# Mutating an antibody Fv against heat shock protein HspQ

The target is the bacterial heat shock protein HspQ: MIDQIAPPDIVETKFSIGDVVRHRIFDFRGVVFDIDPVFANSEEWYQSIPEPVRPAKDQPFYHLFAENAESSYIAYVSQQNLLPDHQQGPINHPGIDAVFEGWDGDQYQLKRLMRQ

The starting Fv, numbered sequentially along each chain, is: VH: QVQLVESGGGVVRPGRSLRLSCAASGFTVSKSRMNWVRQAPGKGLEWVAYILAGSSEKYYRDSVKGRFTISRDDSKNTLYLQMNSLRTEDTAVYYCARINLNYFGGGNHVEYKQVWGLGTTVTVSS VL: DIVMTQSPLSLSVTPGEPASISCRSSQSLEDSDGYTLLDWYLQKPGHSPQLLIYLNSYRASGVPDRFSGSGSGTEYTLKISRVEAEDVGVYYCMQSHDDTYTFGQGTKLEIK

Modelled complex:
């Protein structure tokens, strides 16, 4: 029933590409490099998320260059589980230089070719 | 090997100051939430403070606000607790701890890998 | 501040028998996103605390399956299905629902 009434004409995303974020529950930070308007991974992947932290699918999901205290990786995280974290400074992830020109004190700026 | 080693404890009179240090090895302190937890003799655990990963938002238990300051030196990979205006009720073993849930790529695995130091003893007595 | 109240504060158990420890919070530990931010710790005599259960019901790595956590709202329980000698120590619940953390008072478990 709720899905019969269209959401606003645009997908309301809380974060943009280049934003620095942290996870609400888990102790890691990341830089947004891609956005899905709604969950776009497999059902198998979804079911592999532990049930008490399994998010709703009908929200934006973010691709992150992520780091914790011991490693760097790629994360896929729902909007409900992300908080802004730009005030805590930049991220040290090897993938950043392939996509972004640099940190401007607030946000990572996409390389010109990636803006297309 | 991941390790936390506290130092700086001692015996002091009420109203004095101490600074505790916590040297970390095997991981980067600035990339995790770091905590101080204390335990008075014969008593339970009591959380004192934490500092967030990154540029260092800080949170304290009410009874130490304004007296204690958590901080870190990223170049030394070391966490600190500056304790001013010490009171007898601050007498405890002080632990530093990394209390975090790990979330590995792909969103598939949650692992709670905690690291605790062995503690350093602070005694505040007249 | 969320107040965490454990009961009993002391427990003497015959080996092989079950044990149950309760933890009550002054407000719900279920956040608006469905997470239950309650952990259980064991501190063995002479040791630093070790995590047993996280997010109410998940065992930490290396914790035997005789330990289980359950509960919702403001009422939580740690169960040990068959107590063994190595289970001696003080058990704590801890909330991380707020910006500040709170431990319960502890429950001392001894072998009868």
């Amino acid at each position: 029933m709720i899905d019969q009434i269209a959401p606003p004409d645009i997908v309301e995303t809380k974060f943009s590409i280049g934003d620095v974020v942290r996870h609400r529950i888990f102790d890691f930070r990341g830089v947004v490099f891609d956005i899905d308007p709604v969950f776009a991974n497999s059902e198998e992947w979804y079911q592999s998320i532990p049930e008490p932290v399994r998010p709703a699918k009908d929200q934006p999901f973010y691709h992150l260059f992520a780091e914790n205290a011991e490693s760097s990786y790629i994360a896929y995280v729902s909007q409900q589980n992300l908080l802004p974290d730009h005030q805590q400074g930049p991220i040290n992830h090897p993938g950043i230089d392939a996509v972004f020109e640099g940190w401007d004190g607030d946000q990572y700026q996409l390389k010109r070719l990636m803006r297309q | 090997q991941v390790q936390l080693v506290e130092s700086g404890g001692g015996v002091v009179r009420p109203g004095r100051s101490l600074r505790l240090s916590c040297a970390a090895s095997g991981f980067t302190v600035s990339k995790s939430r770091m905590n101080w937890v204390r335990q008075a003799p014969g008593k339970g655990l009591e959380w004192v403070a934490y500092i967030l990963a990154g540029s260092s938002e800080k949170y304290y238990r009410d009874s130490v606000k304004g007296r204690f300051t958590i901080s870190r030196d990223d170049s030394k990979n070391t966490l600190y607790l500056q304790m001013n205006s010490l009171r007898t009720e601050d007498t405890a073993v002080y632990y530093c701890a990394r209390i975090n849930l790990n979330y590995f790529g792909g969103g598939n695995h949650v692992e709670y890998k905690q690291v605790w130091g062995l503690g350093t003893t602070v005694t505040v007595s007249s | 501040d969320i107040v965490m109240t454990q009961s009993p504060l002391s427990l003497s158990v015959t080996p092989g028998e079950p044990a149950s420890i309760s933890c009550r919070s002054s407000q719900s530990l279920e956040d608006s996103d469905g997470y239950t931010l309650l952990d259980w710790y064991l501190q063995k005599p002479g040791h630093s605390p070790q995590l047993l259960i996280y997010l109410n019901s998940y065992r930490a790595s290396g914790v035997p399956d005789r330990f289980s956590g359950s509960g919702s709202g403001t009422e939580y329980t740690l169960k040990i299905s068959r107590v063994e000698a190595e289970d001696v120590g003080v058990y704590y619940c801890m909330q991380s629902h707020d910006d500040t953390y709170t431990f319960g008072q502890g429950t001392k478990l001894e072998i009868k």

All structures and changes in binding described here are computed predictions, not measurements.

## 1. Heavy N100Q/N108H

The sequence containing heavy N100Q/N108H is predicted to bind more loosely than the starting design, which remains the baseline. In CDR-H3, heavy N100 rests against target D27, and heavy N108 hydrogen-bonds to target S48. Larger side chains may fit these polar contacts poorly, but the variant cannot be placed reliably on the target, so its contacts are unknown.

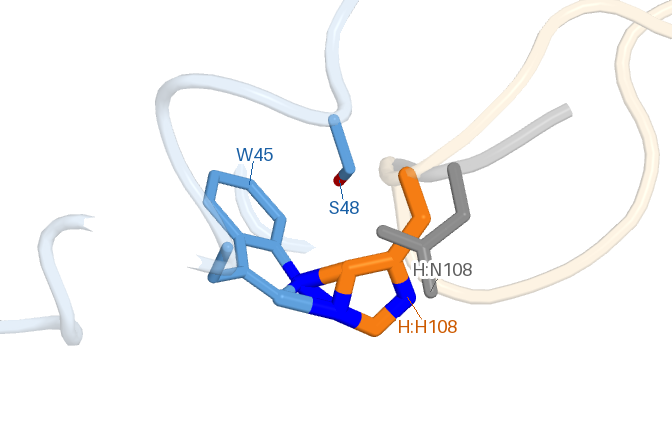
Heavy N108H is shown with the old side chain in gray, the new one in orange, and target W45 and S48 in blue. Dashes in these pictures mark polar contacts in a single prediction; the discussion ignores those that don't recur across predictions.

## 2. Heavy L52W/Y103T

What heavy L52W/Y103T produces is essentially unaltered predicted binding, so the baseline stands. Heavy W52 lies against target R22, which the leucine only grazed. Heavy T103 still meets target F26 and F28 but loses a backbone hydrogen bond to target Y73. Elsewhere, heavy R33 gains a salt bridge to target D27, while CDR-H2 loses hydrogen bonds to target Q87 and Q88. Gains and losses may cancel.

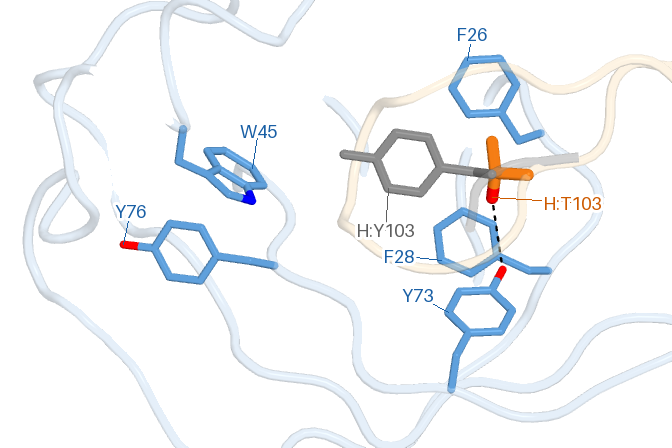
Heavy Y103T appears with target F26, F28 and Y73.

## 3. Heavy R98H/G107Y and light L55N

When heavy R98H/G107Y with light L55N is compared with the baseline, the predicted advantage goes to the baseline. Heavy R98 forms a salt bridge with target E70, whereas heavy G107 and light L55 only brush the target. No reliable complex emerges for the variant. A shorter, mostly neutral histidine would probably give up the bridge, although the other mutations may also contribute.

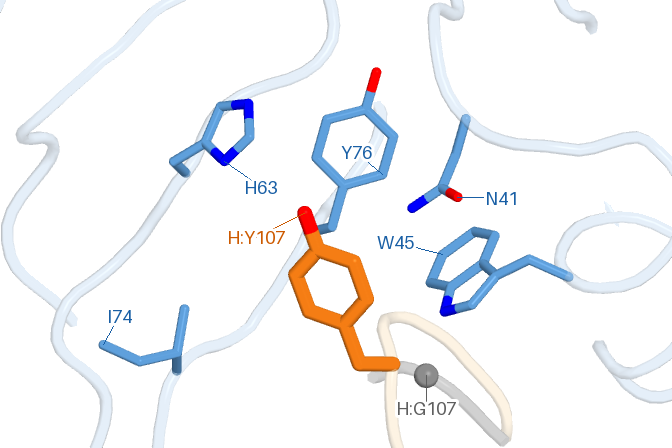
Heavy G107Y is overlaid on the baseline pose, with target W45, I74 and Y76.

## 4. Heavy A53N/L101M

The sequence containing heavy A53N/L101M is expected to bind more loosely and is set aside. Heavy A53 sits at the edge of target D27, R29 and Q88. Heavy L101 leans on target F26 and pairs its backbone with that of target D27. The variant's placement is uncertain, but both mutations border target D27 and may disturb the fit there.

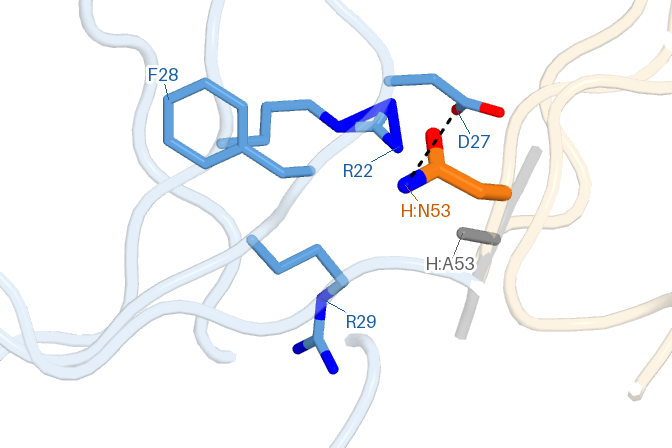
Heavy A53N is drawn with target R22, D27, F28 and R29.

## 5. Heavy K31R/Y103W

Heavy K31R/Y103W produces tighter predicted binding and becomes the baseline. Heavy R31, in CDR-H1, keeps the lysine's salt bridge to target E67 and adds hydrogen bonds to the backbone of target N68 and S71, as its branched guanidinium group allows. Heavy W103 retains the tyrosine's contacts with target F26 and F28 and extends to target H23 and V77, suggesting that the larger ring fills this mostly hydrophobic patch better. Either mutation, or both, could account for the gain.

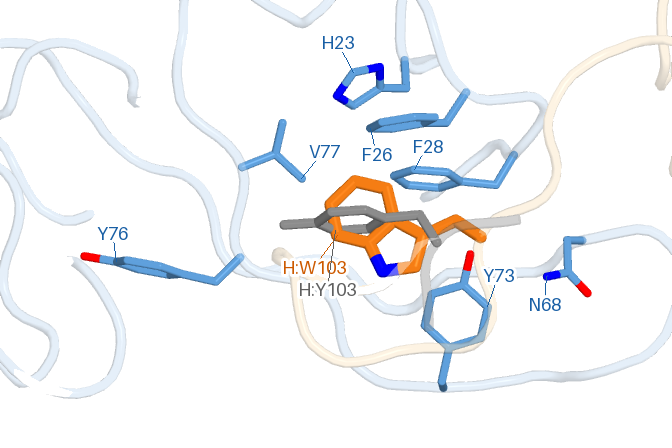
Heavy Y103W is shown among target H23, F26, F28 and V77.

## 6. Heavy L52R/I99W/N102F

Between heavy L52R/I99W/N102F and the baseline, predicted binding favors the variant, and all three mutations are carried forward. Where leucine made little contact, heavy R52 in CDR-H2 forms a salt bridge with target D85, despite lying against the like-charged target R22. Heavy F102 trades the asparagine's hydrogen bond to target N68 for broader packing across target N68, A69 and E70. Heavy W99 only skims target D27, while heavy R33 gains a salt bridge to that residue. The new charge pairs and packing plausibly outweigh the repulsion.

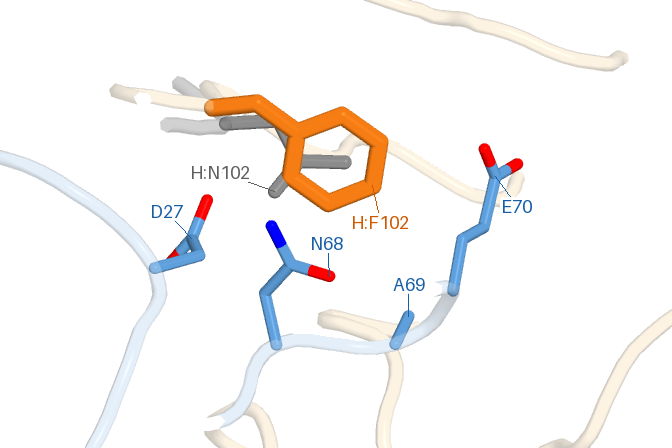
Heavy N102F appears with target D27, N68, A69 and E70.

## 7. Heavy S55M/F102R

The sequence containing heavy S55M/F102R is predicted to bind far more loosely and is dropped. It yields no dependable structure, so any explanation rests on the baseline. Methionine lacks the hydroxyl with which heavy S55 bonds to target Q88, and arginine may be unable to reproduce the flat packing of heavy F102, even with the acidic target E70 nearby.

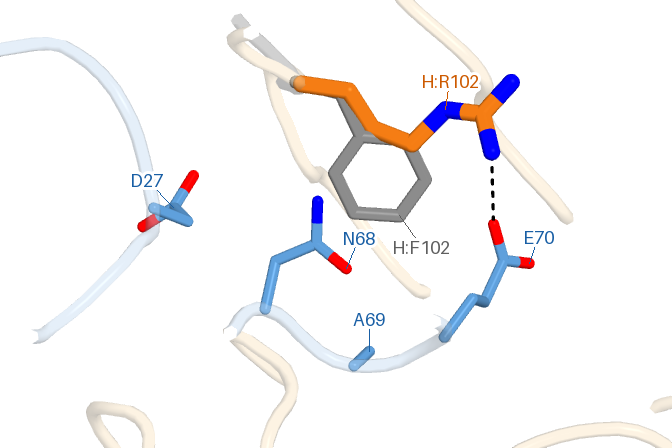
Heavy F102R is drawn with target N68, A69 and E70.

## 8. Heavy F102Q/N108W and light Y35I

What heavy F102Q/N108W with light Y35I produces is weaker computed binding, leaving the baseline in place. Heavy W108 spreads from target P50 onto target W45 and I49. However, heavy Q102 exchanges the ring's packing for a hydrogen bond to target D27, and light I35 loses the tyrosine's hold on target I25, F26 and V53. The salt bridge from heavy R33 also disappears. The added aromatic surface apparently cannot repay these losses.

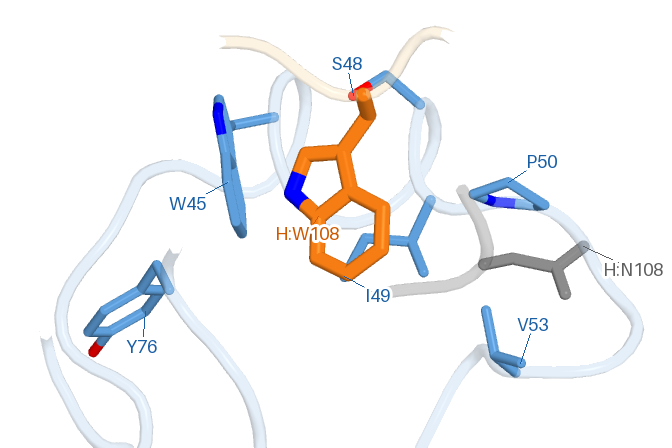
Heavy N108W is shown with target W45, I49 and P50, the baseline overlaid on the new pose.

## 9. Heavy G105N and light D31Q

Heavy G105N with light D31Q, set against the baseline, leaves a large predicted advantage to the baseline. Heavy G105 lightly touches target W45, Y73, I74 and A75, and light D31 forms a salt bridge with target R24. The variant has no trustworthy pose, but neutral glutamine cannot preserve that charge pair, which is one plausible cost.

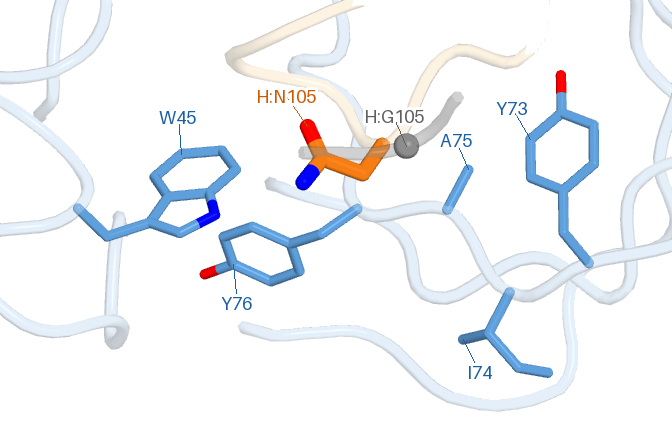
Heavy G105N appears with target W45, Y73, I74 and A75.

## 10. Heavy F104Y/G105D

The sequence containing heavy F104Y/G105D is predicted to bind far more tightly and becomes the baseline. Heavy F104 only grazed target N68, S71 and Y73. Tyrosine, with its added hydroxyl, hydrogen-bonds to the first two and settles against the third. Heavy D105 makes only marginal contact with target W45, though replacing glycine could restrain the loop. Light D31 and L55 also gain packing against target I25 and F26, respectively. The tyrosine offers the more visible explanation, but its effect is not isolated.

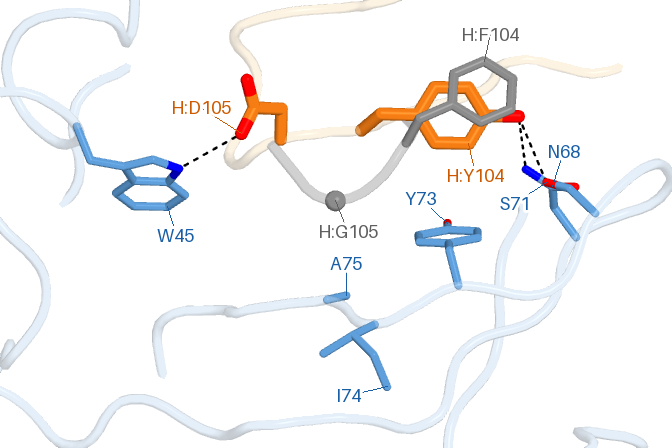
Heavy F104Y/G105D is shown with target W45, N68, S71 and Y73.

## 11. Heavy R31V/L101I

Heavy R31V/L101I produces much weaker predicted binding and is not kept. Valine can supply neither the salt bridge from heavy R31 to target E67 nor its hydrogen bond to the backbone of target N68. Isoleucine branches close to the main chain and might strain the pairing of heavy residue 101 with target D27. Without a reliable model of the variant, both remain inferences.

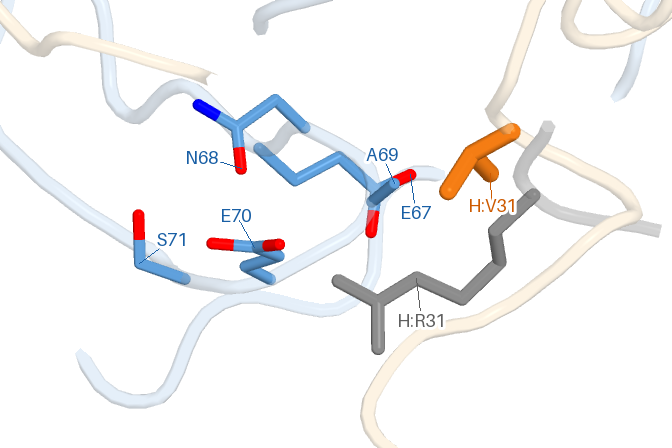
Heavy R31V is drawn with target E67, N68 and A69.

## 12. Heavy G107R and light D33E

Comparing heavy G107R plus light D33E with the baseline, the prediction favors the baseline. Light E33 keeps the hydrogen bond to target Q80 and still touches target R24, but no longer forms the aspartate's salt bridge with it. Heavy R107 adds only glancing contacts with target W45 and S48. Since the acidic charge is conserved, side-chain length may matter beside target R24.

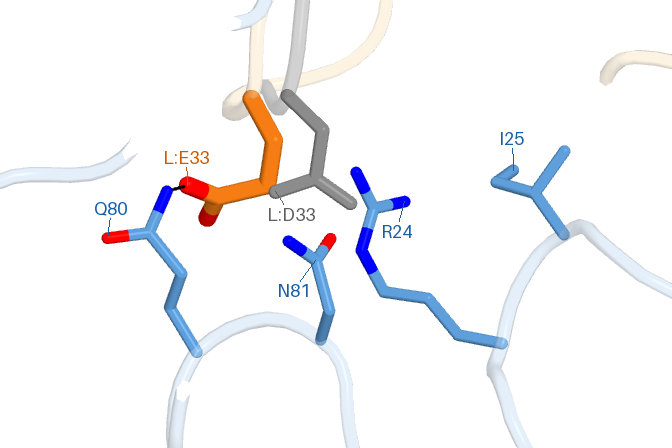
Light D33E appears with target R24, I25, Q80 and N81.

## 13. Heavy R33Y/L101K

The sequence containing heavy R33Y/L101K is modelled to bind with roughly unchanged tightness, and the baseline is retained. Heavy Y33 stays against target D27 without the salt bridge. Heavy K101 preserves the leucine's backbone bonds to target D27 and its contact with target F26, presumably through lysine's long aliphatic stem. New packing, including heavy Y112 against target F26, may offset the lost bridge.

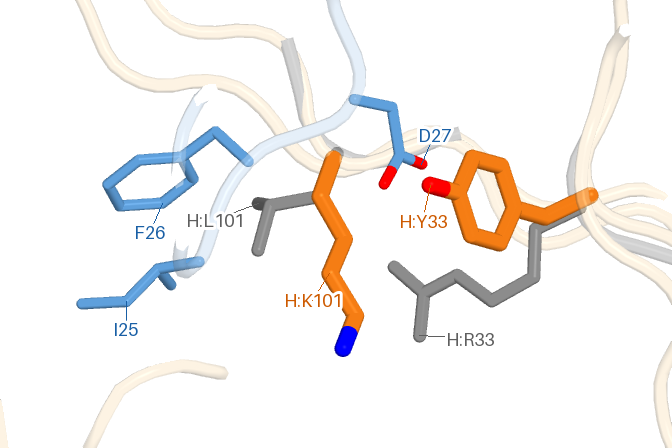
Heavy R33Y/L101K is shown with target I25, F26 and D27.

## 14. Heavy W103V and light L37Y

What heavy W103V with light L37Y produces is far weaker predicted binding, so neither mutation is kept. Heavy V103 holds on to target F26, F28 and Y73 but no longer reaches target V77. Light Y37, like the leucine, scarcely meets target I25. Heavy R52 also loses its salt bridge to target D85. An underfilled hydrophobic patch may contribute, although the local changes alone hardly explain so large a drop.

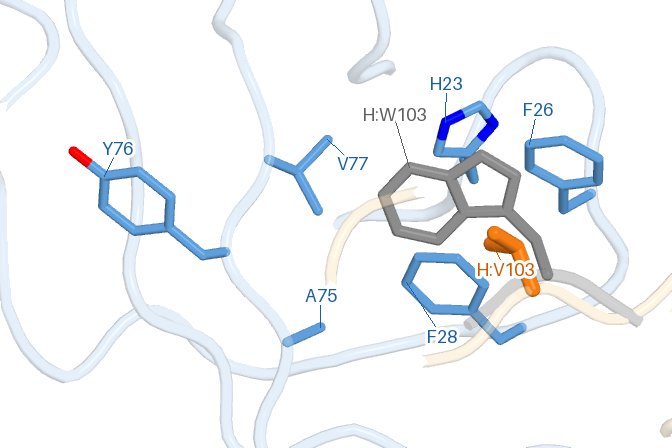
Heavy W103V is drawn among target H23, F26, F28 and V77.

## 15. Heavy W103I and light D33Y

Between heavy W103I with light D33Y and the baseline, predicted binding strongly favors the baseline. The Fv shifts on the target: heavy I103 leaves target F26, F28 and V77 for target S71 and Y73, and heavy L101 moves off target F26. Light Y33 rests against target R24 and Q80 without the aspartate's salt bridge or hydrogen bond. Removing a hydrophobic anchor and a charge pair together probably undermines the original arrangement.

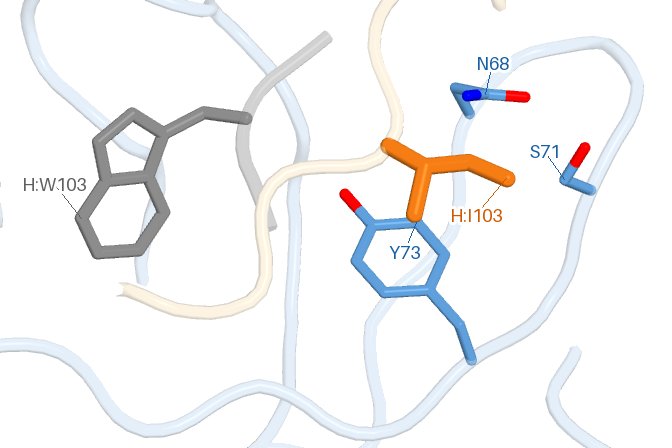
Heavy W103I appears with target N68, S71 and Y73, the baseline overlaid on the new pose.

## 16. Heavy S55T and light L55Y

The sequence containing heavy S55T and light L55Y is expected to bind much more loosely and is discarded. In the baseline, heavy S55 hydrogen-bonds to target Q88, and light L55 lies against target F26. Both replacements add bulk, so crowding is possible, but the variant cannot be positioned with confidence and the cause is unresolved.

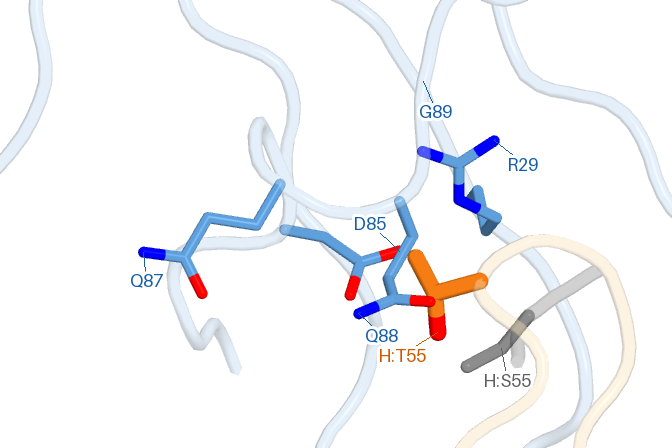
Heavy S55T is overlaid on the baseline pose, with target R29, D85 and Q88.

## 17. Heavy G107Y and light D33G/G34V

Heavy G107Y with light D33G/G34V produces weaker computed binding and is not adopted. Light V34 gains packing against target V53, but light G33 gives up the bonds to target R24 and Q80. Heavy Y107 finds no stable partner, and heavy Y104 loses its hydrogen bond to target S71. The lost polar interactions seem to outweigh the small hydrophobic gain.

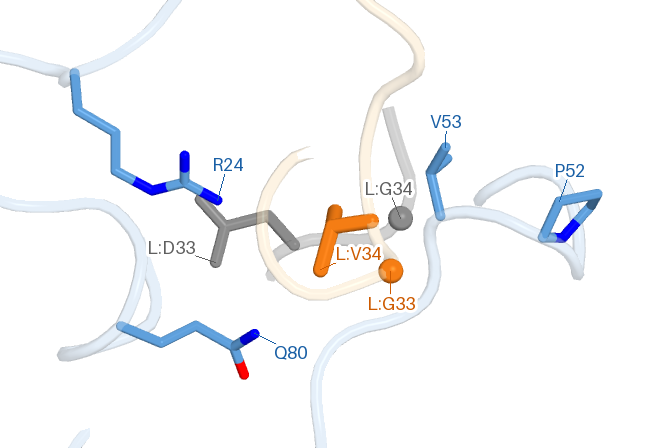
Light D33G/G34V is shown with target R24, P52, V53 and Q80, the baseline overlaid on the new pose.

## The final design and what the predictions favor

The best design is variant 10, which carries heavy K31R/L52R/I99W/N102F/Y103W/F104Y/G105D and an unchanged light chain. It is predicted to bind far more tightly than the starting Fv, through a confidently modelled interface.

Its sequence is: VH: QVQLVESGGGVVRPGRSLRLSCAASGFTVSRSRMNWVRQAPGKGLEWVAYIRAGSSEKYYRDSVKGRFTISRDDSKNTLYLQMNSLRTEDTAVYYCARWNLFWYDGGNHVEYKQVWGLGTTVTVSS VL: DIVMTQSPLSLSVTPGEPASISCRSSQSLEDSDGYTLLDWYLQKPGHSPQLLIYLNSYRASGVPDRFSGSGSGTEYTLKISRVEAEDVGVYYCMQSHDDTYTFGQGTKLEIK

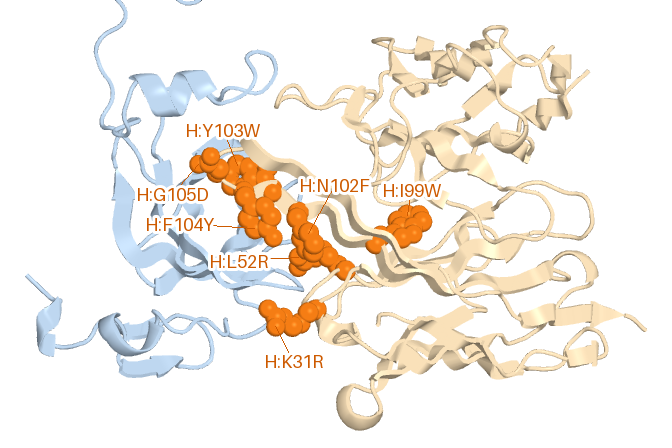
The final complex is shown with the target in pale blue, the Fv in pale orange and the mutated side chains as orange spheres.

The predictions favor a run of aromatic residues in CDR-H3: heavy F102 across target N68, A69 and E70, heavy W103 against target F26, F28 and V77, and heavy Y104, accompanied by heavy D105, bonding to target N68 and S71. Light Y35 and L55 extend the packing around target F26. Heavy position 101 appears to need backbone pairing with target D27 and an aliphatic stem, which leucine supplies, as does lysine alongside heavy R33Y.

Around this core, the models favor complementary charges: arginines at heavy 31, 52 and 98 facing target E67, D85 and E70, respectively, and aspartates at light 31 and 33 facing target R24.

They disfavor removing these charges, replacing heavy F102 with a polar residue or heavy W103 with valine or isoleucine, and enlarging heavy S55 or G107. Because every variant combines mutations, each preference is an inference from those combinations.